User: What chemical problem does this site on the NIPSNAP domain-containing protein from Gammaproteobacteria pose?

Expert: It is a largely helical surface where aromatic and small nonpolar side chains lie among charged ones, so a binder must cover greasy patches without stranding charges. All structures and binding outcomes here are computed, not measured.

User: The target sequence is: MIFQLRQYDIHPGKMLAWIEVFETHIRPLHQRLGMTIHGAWQALDTNTFIWIRGFETEAAIDVLEAAYFGSPERKALGDLPQQLIEKMTITRLTDYDPPSTIS

The starting binder, an 84-residue minibinder, is: DLPDLSRRERRVLIDFLELAERDPARALREGRRMSREDLAVIARFYREFADDFARRLRRLRARGDPFRAAEIEAIIEVSRYYDA

In silico complex, binder last:
Amino acid sequence: MIFQLRQYDIHPGKMLAWIEVFETHIRPLHQRLGMTIHGAWQALDTNTFIWIRGFETEAAIDVLEAAYFGSPERKALGDLPQQLIEKMTITRLTDYDPPSTIS
Amino acid sequence: DLPDLSRRERRVLIDFLELAERDPARALREGRRMSREDLAVIARFYREFADDFARRLRRLRARGDPFRAAEIEAIIEVSRYYDA
């Protein structure tokens, strides 16, 4: 499993508009395309939106992101997400093996 | 169809695509330094051809052509990292 921790700094005063776009368009499109969203949160103390999506393999990322960005639904949004997001930070994550014995 | 681009936007796109073809590693480095306005041009172009780029990349990797794969990877990476 490969996960993307996606951290979006949202322009001042735009968080509600961003959440509306995300919940109305982006999350449903991900679900329709078979991409798993592991969570989505608004930060308590900053104007930051954080969410996690997962993929089985790196090859799946290439296929599913192409399907997402090439979809009619994503094309219809145009640059709207980028108008709301000031900065994106993406951290790639994978599972780790816990220690088998702690004594 | 290609996106409707101004003369300046077409220059940004053409210069980036030519760099990706000739020097993919430099294209990635320059892409990280592009303004958000210019990155939006690359992202709009990528969205029009996303499926074609994905198919080309799969074929190039299966064939073992890492230099041509790196050209396509640079275009995708600059587009997708900065696009939501």

How do they meet?

Expert: Mainly through the binder's third and fourth helices and its tail. Binder Y46, R47, A50, R80 and D83 surround target F69. Binder R44 and R47 pair with target D79, R61 with target D62, and R80 with target D62 and E65. Binder R36 hydrogen-bonds to the target's backbone.

User: Each mutant is built on the running best binder and compared with it. Could A to F at position 50 boost affinity?

Expert: No, predicted binding falls sharply. A50, in the third helix, rests against target A66 and F69, whereas the mutant finds no reliable pose. There is probably no room for a ring.

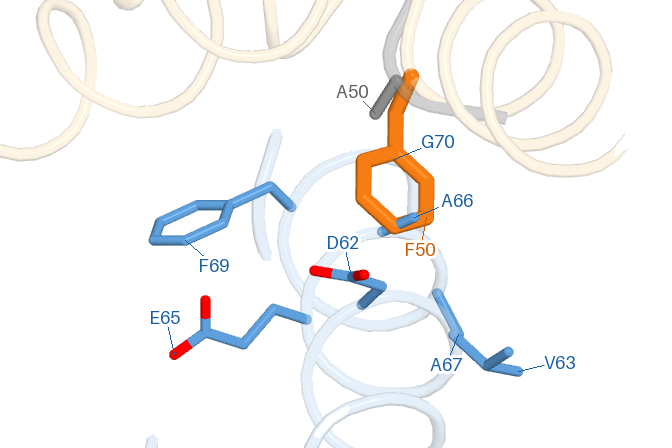
A to F at position 50, overlaid on the earlier pose near target A66 and F69, with the old side chain gray, the new orange and target residues blue. These views use one predicted model apiece and draw its polar contacts as dashes; the description keeps to bonds found in a majority of the models.

User: How would you classify the effect of A to Q at position 40?

Expert: Predicted binding decreases. A40 grazes target Q82, while glutamine makes no lasting contact. So small a change does not clearly explain the loss.

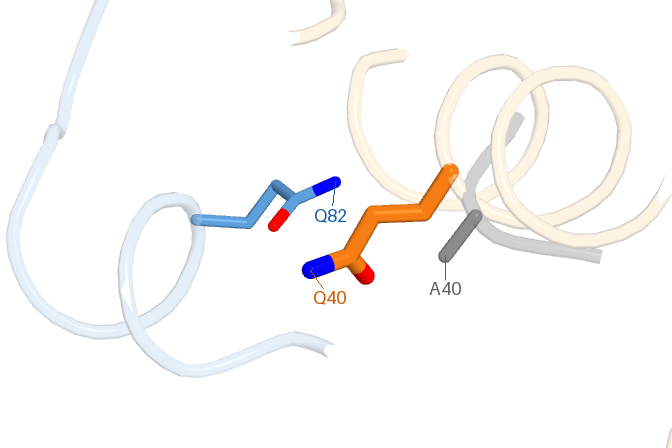
A to Q at position 40, with target Q82.

User: Is binding lost with D to I at position 51?

Expert: No, a large gain is predicted, making this the running best. The aspartate brushes target A66 and A67; isoleucine brushes A66 and G70, and binder Y82 gains a hydrogen bond to target Q82's backbone. Removing a charge beside this nonpolar patch plausibly helps.

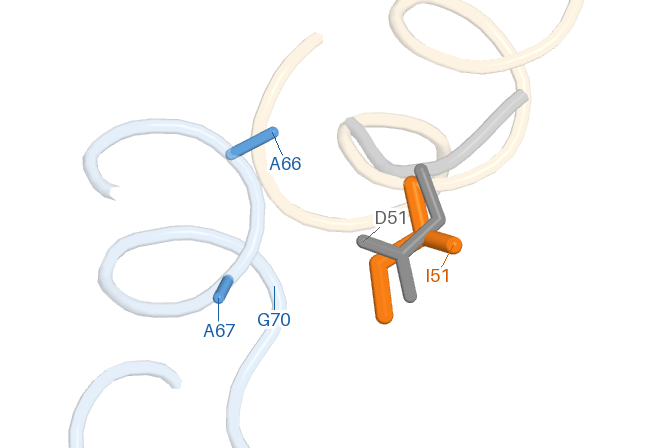
D to I at position 51, with target A66, A67 and G70.

User: Should E to G at position 71, Y to L at 81 and D to N at 83 together be considered a gain?

Expert: Yes, modelled binding improves, and all three are kept. In the fourth helix, position 71 stays clear of the target, while L81 newly grazes target M88. N83 still lies against target F69 but gives up the aspartate's bonds to target R74 and Q82. Binder Y82 trades its backbone hydrogen bond for packing and bonding with target D79. No single mutation can take the credit.

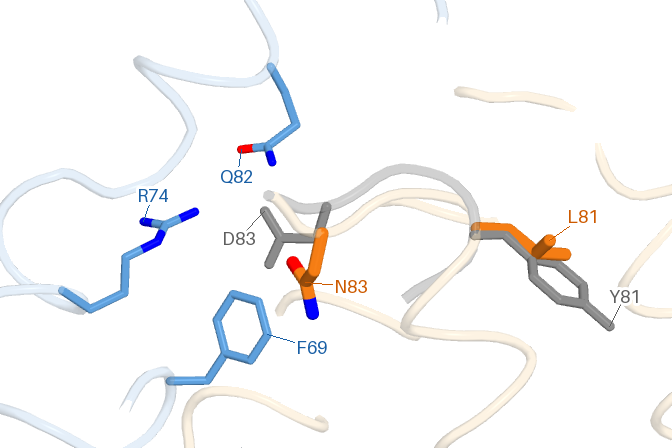
D to N at position 83 and Y to L at 81, with target F69, R74 and Q82.

User: How do R to E at position 44 and A to Q at 50 affect the bound state?

Expert: It is predicted to be greatly destabilised, with no dependable pose. Glutamate puts a negative charge where R44 pairs with target D79, and glutamine may crowd target A66 and F69. Either could be responsible.

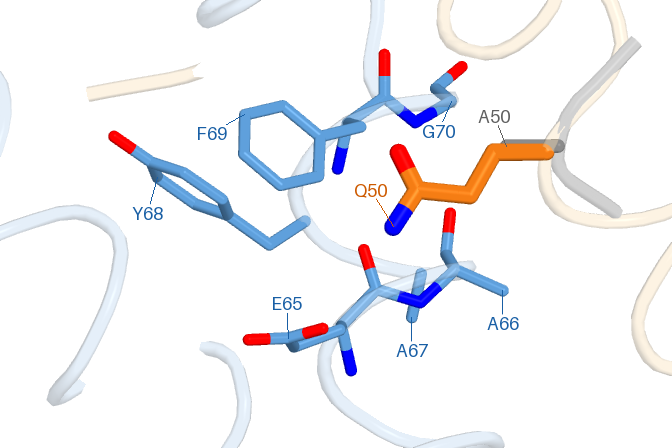
A to Q at position 50, overlaid on the earlier pose near target A66 and F69.

User: Could R to K at position 47, A to L at 50 and L to I at 57 strengthen binding?

Expert: No, a steep drop is predicted, and the pose becomes uncertain. Lysine keeps the charge but may not reproduce R47's contacts with target F69 and D79; L57 only skims target D62. Enlarging position 50 is again a suspect.

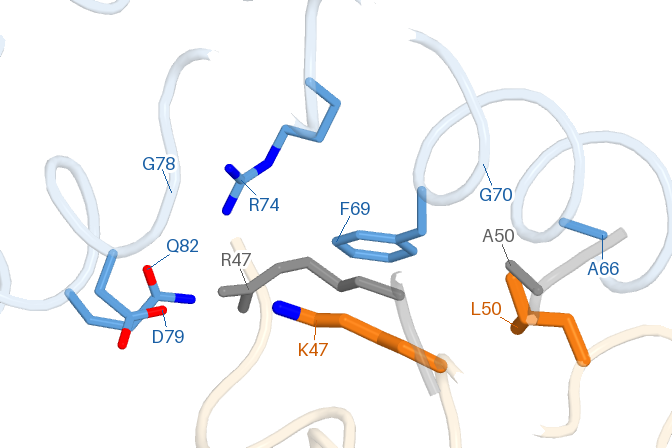
R to K at position 47 and A to L at 50, with target A66, F69 and D79.

User: Classify R to L at position 36, L to Y at 81 and N to D at 83.

Expert: Predicted binding decreases greatly. Leucine cannot make R36's hydrogen bonds to the backbone of target Q82 and I85. Y81 still grazes target M88, and D83 recovers its bonds to target R74 and Q82, while binder Y82 loses its bond to target D79. Losing R36 may matter, though the two reversions share suspicion.

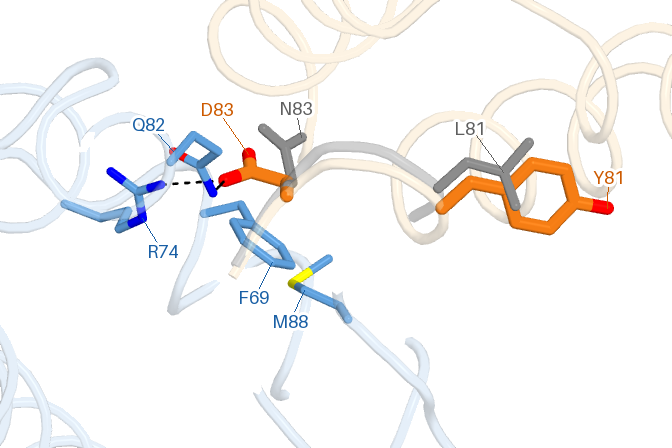
N to D at position 83 and L to Y at 81, with target F69, R74, Q82 and M88.

User: Is binding lost with R to Q at position 47?

Expert: Yes, it is expected to decline. Glutamine still touches target F69 but loses the salt bridge to target D79, and binder A50 slips off F69. Arginine apparently earns its place despite the like charge of nearby target R74.

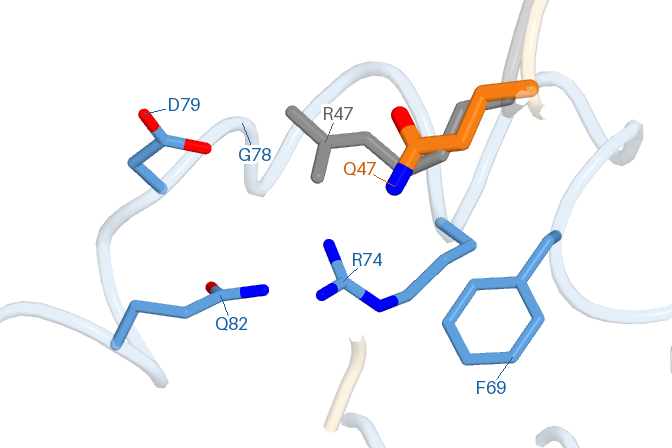
R to Q at position 47, with target F69, R74 and D79.

User: Do F to L at position 53 and R to L at 58 count as a gain?

Expert: Yes, predicted binding improves, and both join the running best. Position 53 has no persistent target contact either way, and position 58 still just reaches target V63. Leucine may suit that nonpolar neighbour, but the contacts leave the gain unexplained: binder R44 and Y82 actually lose their polar bonds to target D79.

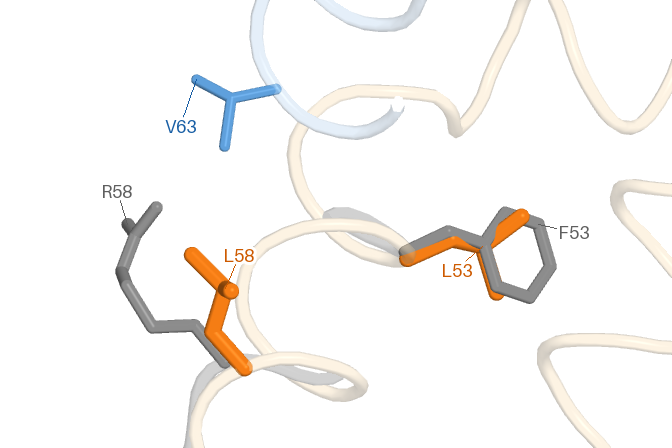
R to L at position 58 and F to L at 53, with target V63.

User: What do E to L at position 48 and L to F at 57 do to the bound state?

Expert: They are predicted to destabilise it. Position 48 stays at the fringe of target K75. F57 now presses on target D62, and binder R61 loses its salt bridge there, although R44 regains target D79. The ring may displace a better partner for that acid.

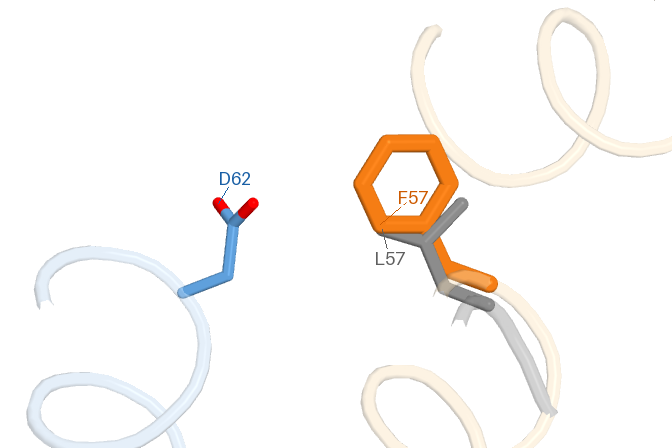
L to F at position 57, with target D62.

User: Could R to N at position 47, E to K at 48 and R to E at 80 boost affinity?

Expert: No, it likely falls heavily, and no convincing pose emerges. The mutations remove R47's pairing with target D79, put lysine near target K75, and replace the partner of target D62 and E65 with another acid. Charge mismatch is a reasonable inference.

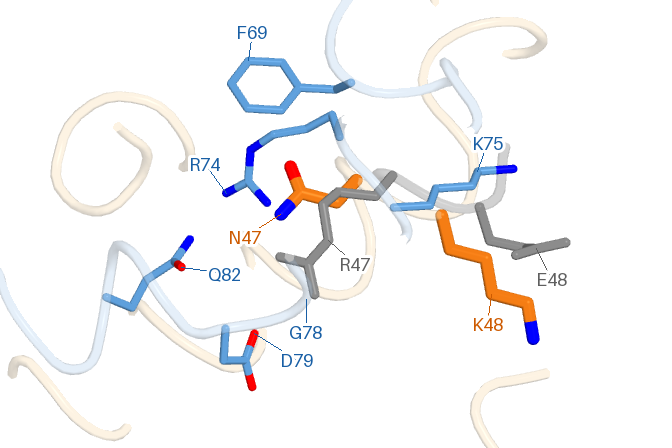
R to N at position 47 and E to K at 48, with target F69, K75 and D79.

User: How would you classify R to L at position 47, E to D at 48 and A to L at 54?

Expert: As a large predicted decrease. L47 keeps contact with target F69 but cannot pair with D79, and D48 no longer reaches target K75. L54 packs against target D62, V63 and A66, where alanine makes only glancing contact. The added packing does not rescue the combination.

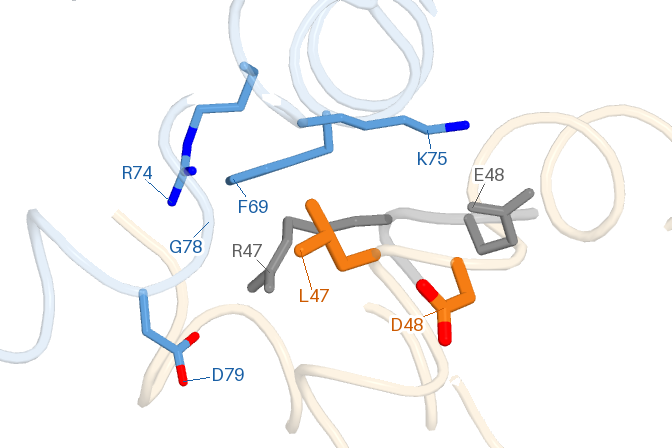
R to L at position 47 and E to D at 48, with target F69, K75 and D79.

User: Is binding lost with L to Y at position 57 and L to V at 81?

Expert: Yes, modelled binding declines. The positions still brush target D62 and M88 respectively, but binder R61 again loses its salt bridge to D62. That echoes the other aromatic tried at 57, although neither is tested alone.

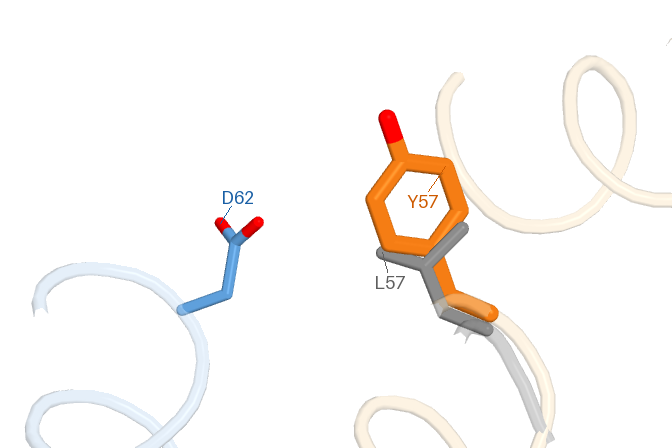
L to Y at position 57, with target D62.

User: Should R to L at position 47 with A to V at 54 be considered a gain?

Expert: No, a large loss is predicted. L47 again keeps target F69 without the bridge to D79. V54 presses against target D62 and V63, the binder shifts, and its Y82 leaves target D79. Lost charge and added bulk may both contribute.

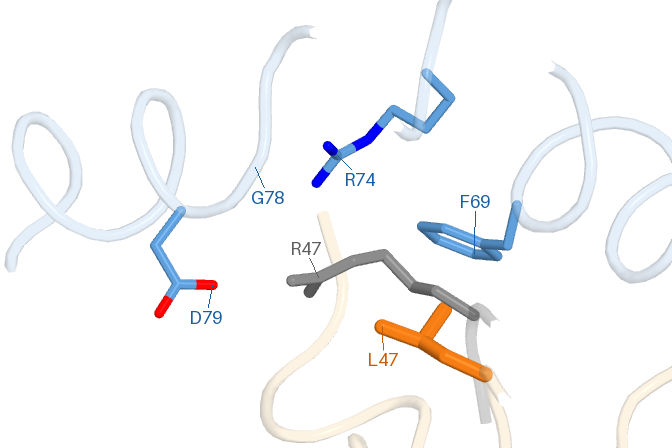
R to L at position 47, with target F69 and D79.

User: How would you characterise the bound state with A to P at position 54?

Expert: Strongly destabilised, by prediction. Alanine lightly touches target D62 and A66, while proline packs against A66. Proline lacks the backbone hydrogen a helix needs, so it may distort the binder's third helix.

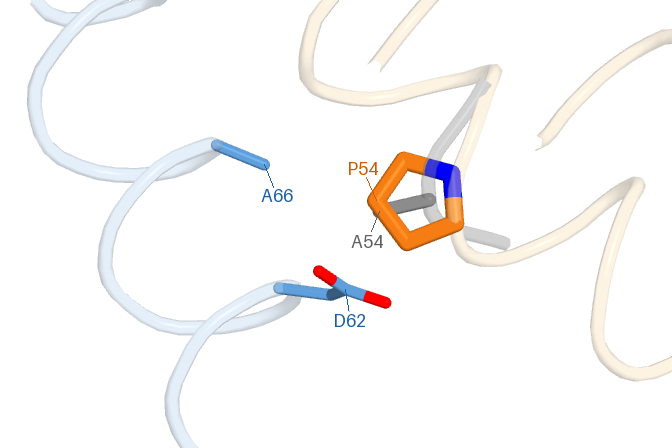
A to P at position 54, with target D62 and A66.

User: Could R to Q at position 47, E to D at 48 and Y to S at 82 raise affinity?

Expert: No, it likely drops a long way. Q47 loses the bridge to target D79, and D48 loses touch with target K75. Serine keeps the backbone hydrogen bond to target Q82 but lacks tyrosine's packing on target D79 and Q82, which may deepen the loss.

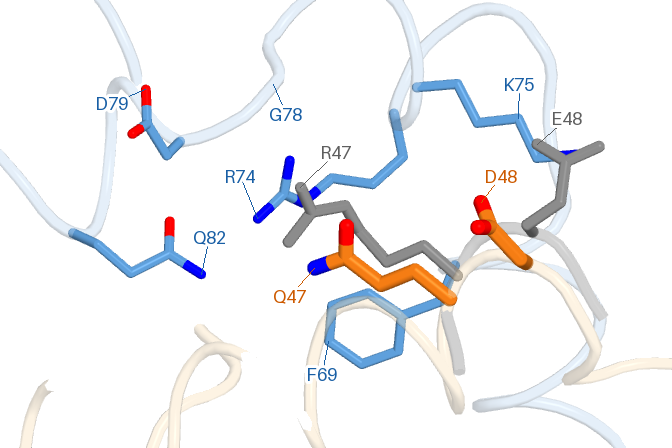
R to Q at position 47 and E to D at 48, with target F69, K75, D79 and Q82.

User: Which design is best overall?

Expert: The one carrying I51, L53, L58, G71, L81 and N83, predicted to bind far better than the start, with a confidently modelled interface: DLPDLSRRERRVLIDFLELAERDPARALREGRRMSREDLAVIARFYREFAIDLARRLLRLRARGDPFRAAGIEAIIEVSRLYNA

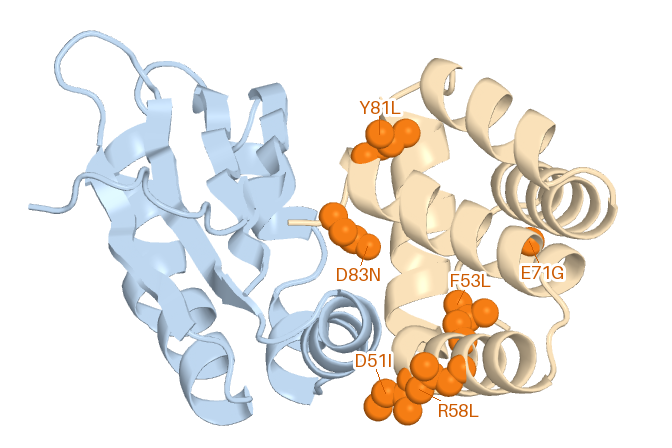
The final complex, with the target pale blue, the binder pale orange and side chains that differ from the start as orange spheres.

User: What does this target want from a binder?

Expert: The predictions favor covering target F69 with binder Y46, R47 and N83, and meeting the target's acids with arginines: R47 for D79, R61 for D62, and R80 for D62 and E65. They also favor binder R36 bonding to the target's backbone and Y82 lying against target D79 and Q82, though among these positions only 47 is tested alone.

Near target A66, they favor alanine at binder positions 50 and 54 and nonpolar isoleucine at 51. They argue against bulk at 50, proline at 54 and losing arginine at 47, and more tentatively against larger side chains at 54, aromatics at 57 and acids facing the target's acids.